A binder for this site on a cupin domain-containing protein faced a chemical problem of mixed surfaces: the target's β-strands presented aliphatic and aromatic side chains alongside charged and polar groups, which are costly to take out of water without a partner. A 69-residue minibinder was varied against this site, each variant being compared with its parent, the best design so far. All structures and binding effects were model predictions, and experiments might show otherwise.

Target sequence: MSTPAPLPWWSWGRWPRPSSWTTFIRRCLRSLFSPQVGCLRMTMFTGIIPSGRAPLHAHPHEEIVYILAGGGRLWIEADPVGELRPGSVVFVPIGVRHTLENTGPVDMKVLGAFSPAGSPEAKV

Starting binder: EVELEEIEVRTKKNKKTTVFRIRVTVDGRRIAMEIEKTDDGKMRLSVETEDGEKTAVASSKRKAIILNL

Predicted complex (target, then binder):
Amino acid sequence: MSTPAPLPWWSWGRWPRPSSWTTFIRRCLRSLFSPQVGCLRMTMFTGIIPSGRAPLHAHPHEEIVYILAGGGRLWIEADPVGELRPGSVVFVPIGVRHTLENTGPVDMKVLGAFSPAGSPEAKV
Amino acid sequence: EVELEEIEVRTKKNKKTTVFRIRVTVDGRRIAMEIEKTDDGKMRLSVETEDGEKTAVASSKRKAIILNL
């Protein structure tokens, strides 16, 4: 008996085919609240991000990220734009290409929120 | 370890103001966060920890913002 597919939300990405961003989401993010469980105005997720830079991505959601543990830097396109530490709050407007980099040796833990609700893979 | 204790999203008045209220426990520490965003792009974030409450106000249409609270 097969386990149900973890997420229809994987199919919402802007990239038509799976990218390293899609694989990153499956490995590092876990949805807490989403439309699939009746949370219609926002989606919340947690992330455990290993050392290194996650793939650049953009989505049709405003995003807020709170850094729970670890640290790194925020990238907008090819530009590093700021350092992250526990307590940092990141806001990313809709459609802005961005990513987080974990610059330290331990996993970076984050709490994220999208508005409007939807998959982190959703396209712009 | 992260445990979510509460989440609330509401719309105030005739103006579409979205408020996220989140309470989480991280490694035994409680963090209460309130994020208020209005349709005109203004955003207020407040985070309360054992060290007190810190609030930041931002407005951005196209650029990411980092607030170190």

The swap I31V was favored by the calculation, and this variant became the parent. In the binder's third strand, Ile31 had rested on target Tyr66, whereas the shorter valine made no lasting contact. Binder Leu45 meanwhile gained packing on target Ile64, so the benefit may have come from neighbors settling differently.

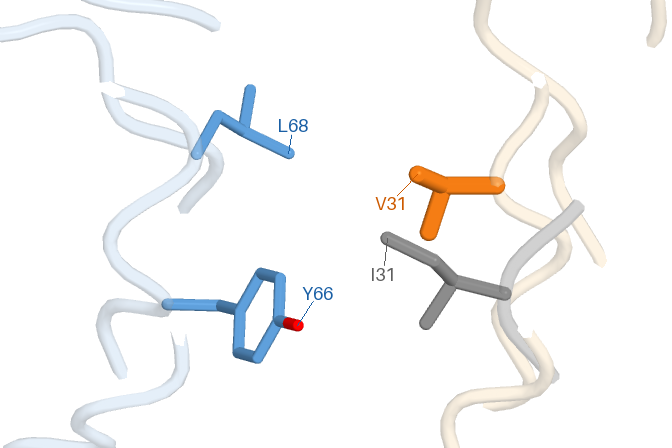
I31V near target Tyr66 and Leu68, with the old side chain gray, the new one orange and target residues blue. Each close-up shows one of several predicted models, with close polar atoms joined by dashes; a bond that most other predictions lack is treated as absent in the text.

K61E was expected to hurt binding and was dropped. Binder Lys61, in a loop, had only grazed target Pro93, yet reversing its charge left the complex without a reliable predicted arrangement. So faint a contact did not explain the result.

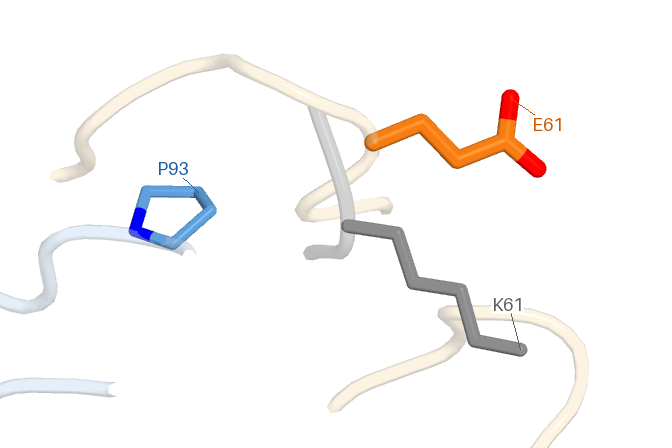
K61E beside target Pro93.

The calculation disfavored L45V. From the binder's fourth strand, Leu45 had spanned target Ile64, Tyr66 and Val89; valine reached only Val89. The binder shifted, and its Met33 lost target Leu111 among other changes. Leucine's extra carbon probably supplied the reach needed to bridge this hydrophobic patch.

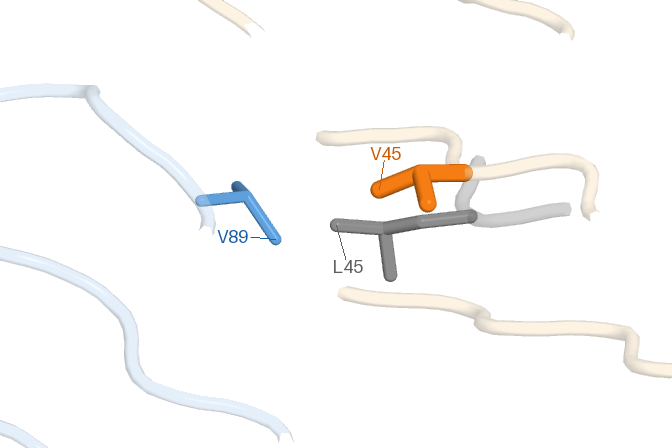
L45V at target Val89, with the old binder laid onto the new pose.

A64H made no appreciable difference to predicted binding, so the parent stayed. In a binder loop, Ala64 had touched target Ile76 and Val92, while histidine met Leu74, Ile76 and Val81. The pose moved, giving binder Arg10 a salt bridge to target Glu62 but costing some packing elsewhere. Gains and losses apparently canceled.

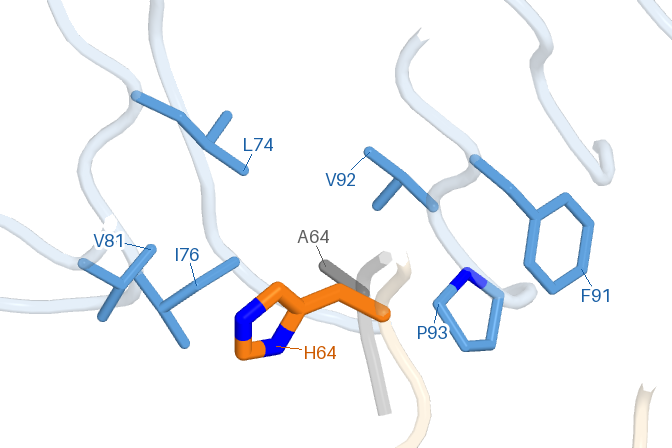
A64H among target Leu74, Ile76, Val81 and Val92.

Together, D27L, L67F and L69I were disfavored. In the parent, binder Asp27 had formed a salt bridge with target Lys109, while binder Leu67 and Leu69 made backbone hydrogen bonds to target Val89 and Gly87, respectively. The variant could not be placed with confidence. Leucine could not have kept the salt bridge, but no single swap could be blamed.

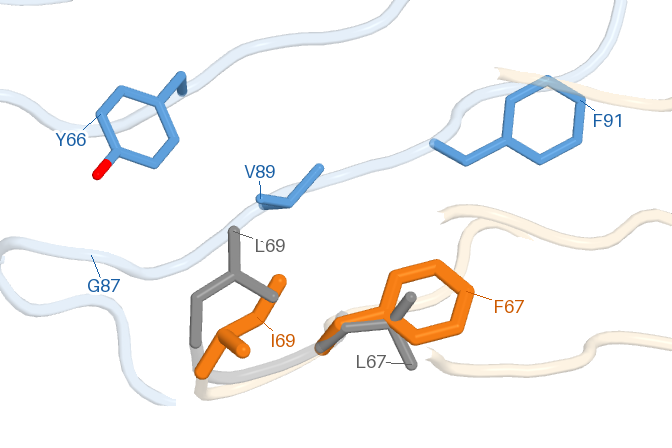
L67F and L69I with target Tyr66, Gly87, Val89 and Phe91.

The combination of I7G, M33W and D39Y was expected to hurt. Binder Ile7 had leaned on target Leu32, whereas glycine merely brushed target Phe33. Binder Met33 had covered target Tyr66, Leu68 and Leu111; tryptophan met Met44 and Leu111 instead. Binder position 39 held no stable contact either way. Lost packing, added bulk or glycine's flexibility within a strand could each have contributed.

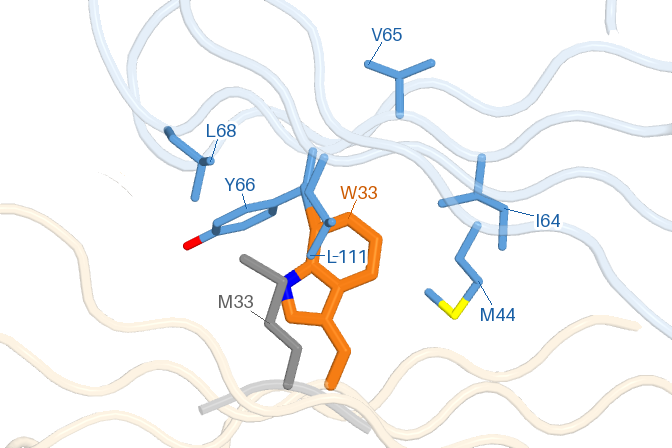
M33W among target Met44, Tyr66, Leu68 and Leu111.

L4Y, in the binder's first strand, was disfavored by the calculation. Leucine had scarcely reached target Leu32, while tyrosine lay against target Phe33. The contacts did not account for the decline, showing that a new aromatic contact need not improve a design.

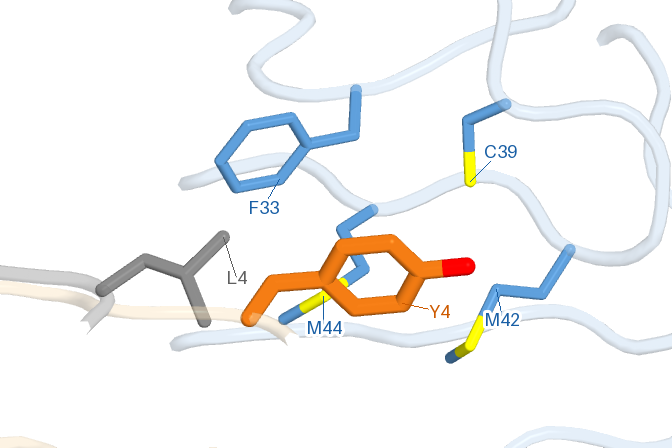
L4Y near target Phe33, Cys39 and Met42, with the old binder laid onto the new pose.

M33E was expected to hurt severely. Binder Met33 had nestled against target Tyr66, Leu68 and Leu111, and with glutamate no dependable binding mode emerged. The two side chains are similar in length, so the likely cause was the cost of burying a carboxylate in a largely nonpolar patch.

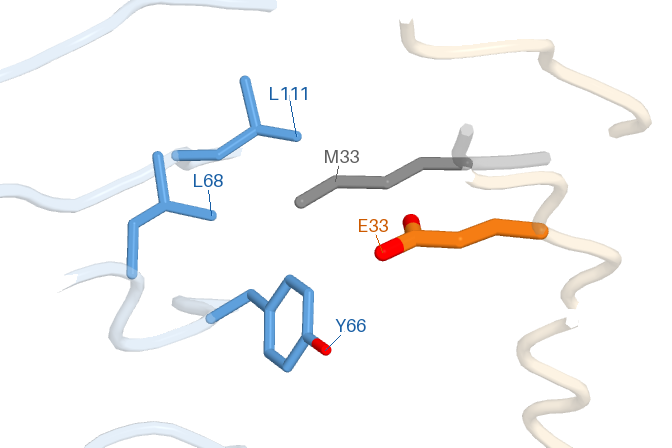
M33E facing target Tyr66, Leu68 and Leu111.

At the binder's C-terminus, L69R was disfavored. Besides its backbone bond to target Gly87, leucine had packed against target Tyr66 and Val89; with arginine, the binder's placement became uncertain. Arginine offered the same backbone groups, suggesting that its long, charged side chain was the poor match.

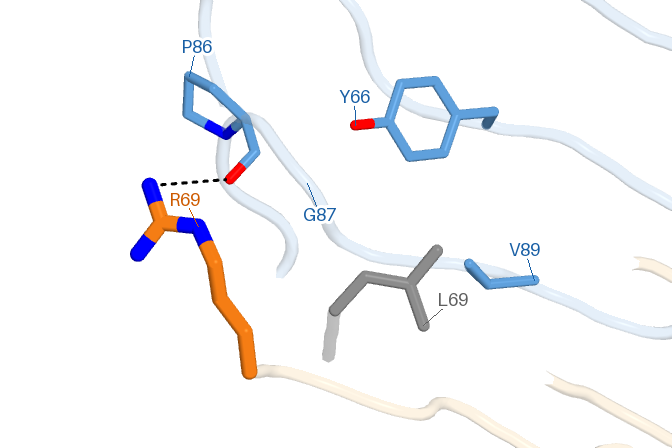
L69R near target Tyr66, Gly87 and Val89.

The variant carrying L4F, F20K and A58D was strongly disfavored and yielded no trustworthy pose. Binder Leu4 had been marginal, but binder Phe20 had sat against target Cys39, Met42 and Met44, and binder Ala58 against target Phe91. Putting charges into these nonpolar contacts was a plausible cause, although the swaps were not separated.

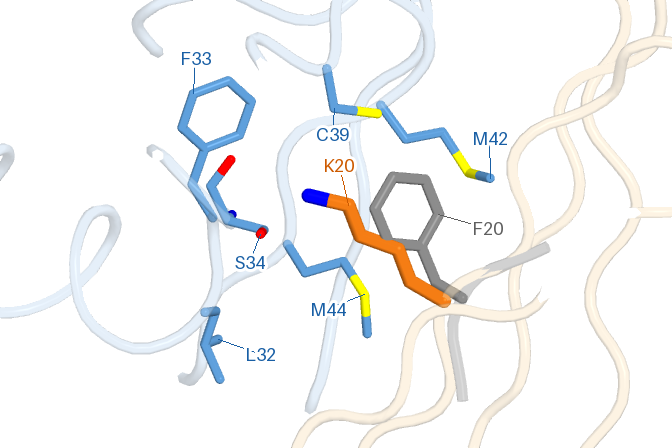
F20K near target Phe33, Cys39, Met42 and Met44, with the variant laid onto the parent's pose.

The variant carrying V9L, T18P and L67K was strongly favored and became the parent, retaining I31V. Binder Val9 had lacked a persistent contact, but leucine reached target Phe33 and Cys39. In a binder loop, Pro18 kept threonine's contact with target Arg41 and added Met42. Binder Lys67 preserved leucine's backbone bond to target Val89, which required no particular side chain. Elsewhere, binder Ile35 traded target Met42 for Leu111, and some packing on target Leu68 and Ile64 was lost. The new hydrophobic contacts may have outweighed these losses, but the credit belonged to the swaps as a group.

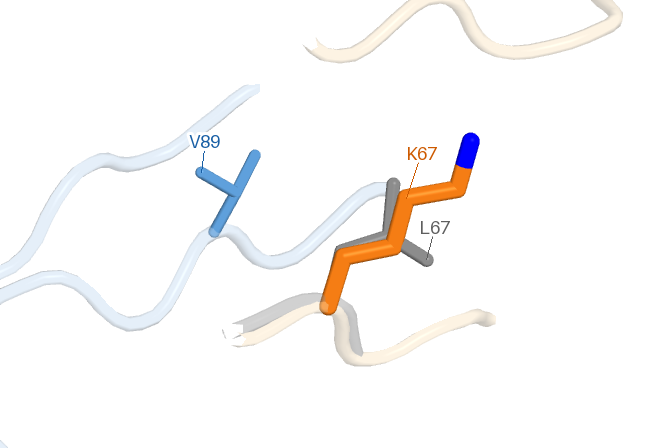
L67K beside target Val89.

Against this parent, S59G was expected to hurt. Binder Ser59, in a loop, had no regular partner on the target, and glycine only skimmed target Phe91. Packing was lost elsewhere, including that of binder Ile35 on target Leu111 and binder Val47 on target Tyr66. Serine may therefore have mattered indirectly, by shaping the loop.

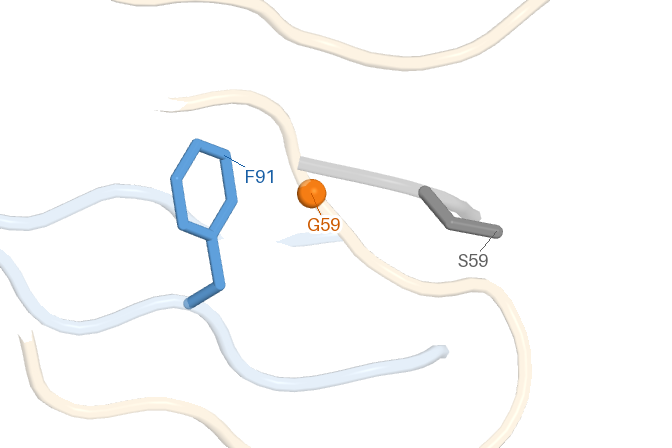
S59G beside target Phe91.

S59I was also disfavored. Unlike serine, isoleucine engaged target Ile64 and Phe91, and other contacts appeared too. However, binder Met33 lost target Leu68 and binder Ile35 lost target Leu111, just as with glycine, while binder Lys37 stopped packing on target Ser115. Both replacements seemed to disturb the wider fit.

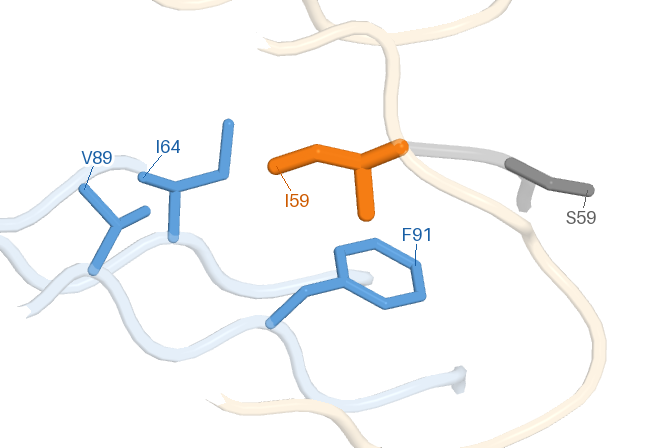
S59I with target Ile64, Val89 and Phe91.

The calculation heavily disfavored I66Y. From the binder's sixth strand, Ile66 had fitted against target Leu74, Gly82 and Leu84. Tyrosine kept the latter two but exchanged Leu74 for Val90, and binder Ala56 lost target Val89. A long, flat ring probably suited this spot less well than a compact, branched side chain.

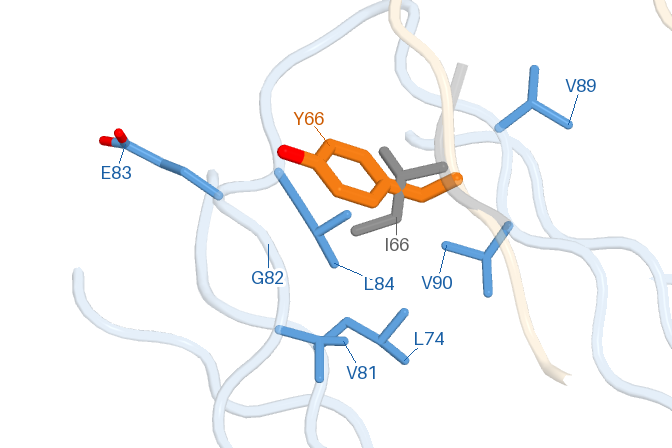
I66Y among target Leu74, Gly82, Leu84 and Val90.

Made together, F20R, L45E and A58L were expected to hurt greatly. In the parent, binder Phe20 had contacted target Phe33, Cys39, Met42, Thr43 and Met44; binder Leu45 had met target Tyr66 and Val89; and binder Ala58 had touched target Phe91. No convincing complex was predicted for the variant. Buried charge was again a reasonable suspect, though crowding by the new leucine could not be excluded.

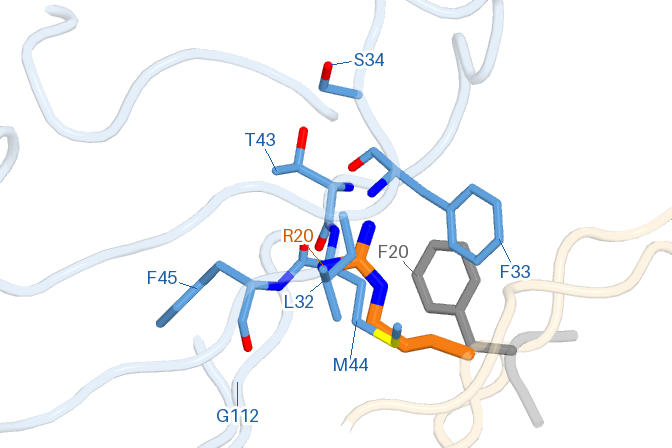
F20R near target Phe33, Thr43 and Met44, with the variant laid onto the parent's pose.

M33I was expected to help and was carried forward into a new parent. Isoleucine kept methionine's contacts with target Tyr66 and Leu111 but gave up Leu68, while binder Leu45 traded target Val89 for Ile64. Unlike glutamate or tryptophan, isoleucine was both nonpolar and compact, and its β-branching may have steadied the binder's third strand.

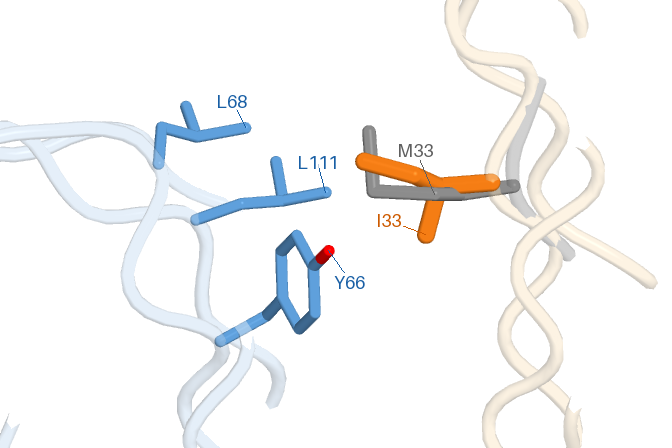
M33I facing target Tyr66, Leu68 and Leu111.

I66T was strongly disfavored by the calculation. Threonine retained isoleucine's contact with target Leu74 but lost Gly82 and Leu84. Both residues are β-branched, so branching alone was evidently insufficient. Taken with the tyrosine result, this suggested a narrow preference for isoleucine's nonpolar size and shape.

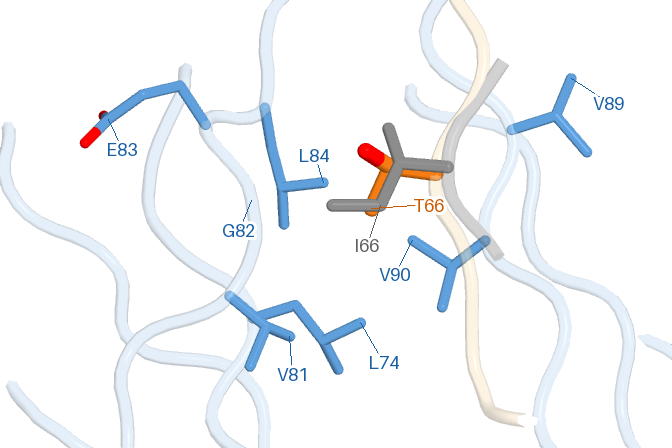
I66T among target Leu74, Gly82 and Leu84.

K37H, in the binder's third strand, was expected to hurt. Histidine preserved lysine's hydrogen bond and packing with target Ser115 and added target Met42, so the local contacts offered no explanation. Binder Met43, however, left target Phe91 and picked up Met42 and Glu63, possibly a poor exchange.

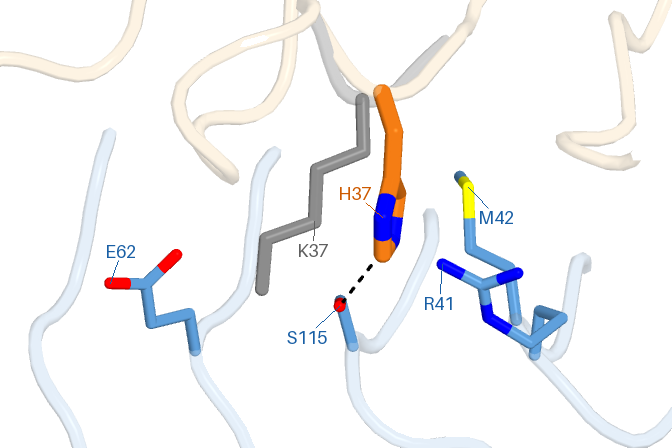
K37H near target Arg41, Met42, Glu62 and Ser115.

The best design overall therefore carried V9L, T18P, I31V, M33I and L67K. The calculation favored it strongly over the starting binder, and its interface was predicted with confidence.

Final binder: EVELEEIELRTKKNKKTPVFRIRVTVDGRRVAIEIEKTDDGKMRLSVETEDGEKTAVASSKRKAIIKNL

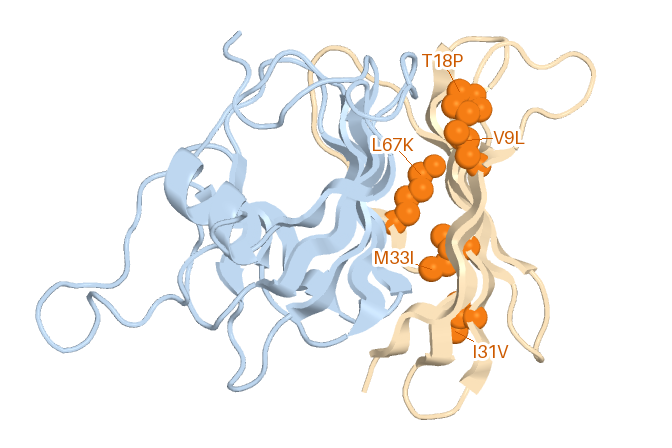
The whole final complex, with the target pale blue, the binder pale orange and side chains that differ from the start as orange spheres.

The predictions favored a binder that combined strand pairing with a fitted hydrophobic face. Binder Ile65, Lys67 and Leu69 made backbone hydrogen bonds to target Phe91, Val89 and Gly87. Within that stretch, position 67 tolerated lysine, whereas position 69 did best with leucine and position 66 with isoleucine, set against target Leu74, Gly82 and Leu84. On the face, the preferred binder residues were a compact Ile33 on target Tyr66 and Leu111, a Leu45 long enough to span target Ile64 and Tyr66, and an aromatic Phe20 among target Phe33, Met42 and Met44. Binder Leu9 and Pro18 extended this surface, though they were tested only together with Lys67. Binder Lys37, bonded to target Ser115, was best left alone, as were binder Leu4, Ser59 and Lys61.

The calculations argued against charge at binder positions 33 and 69 and, less directly, at 20, 45 and 58. They also disfavored shortening Leu45, placing a bulky ring or a small polar group at position 66, and adding local contacts at the expense of packing elsewhere.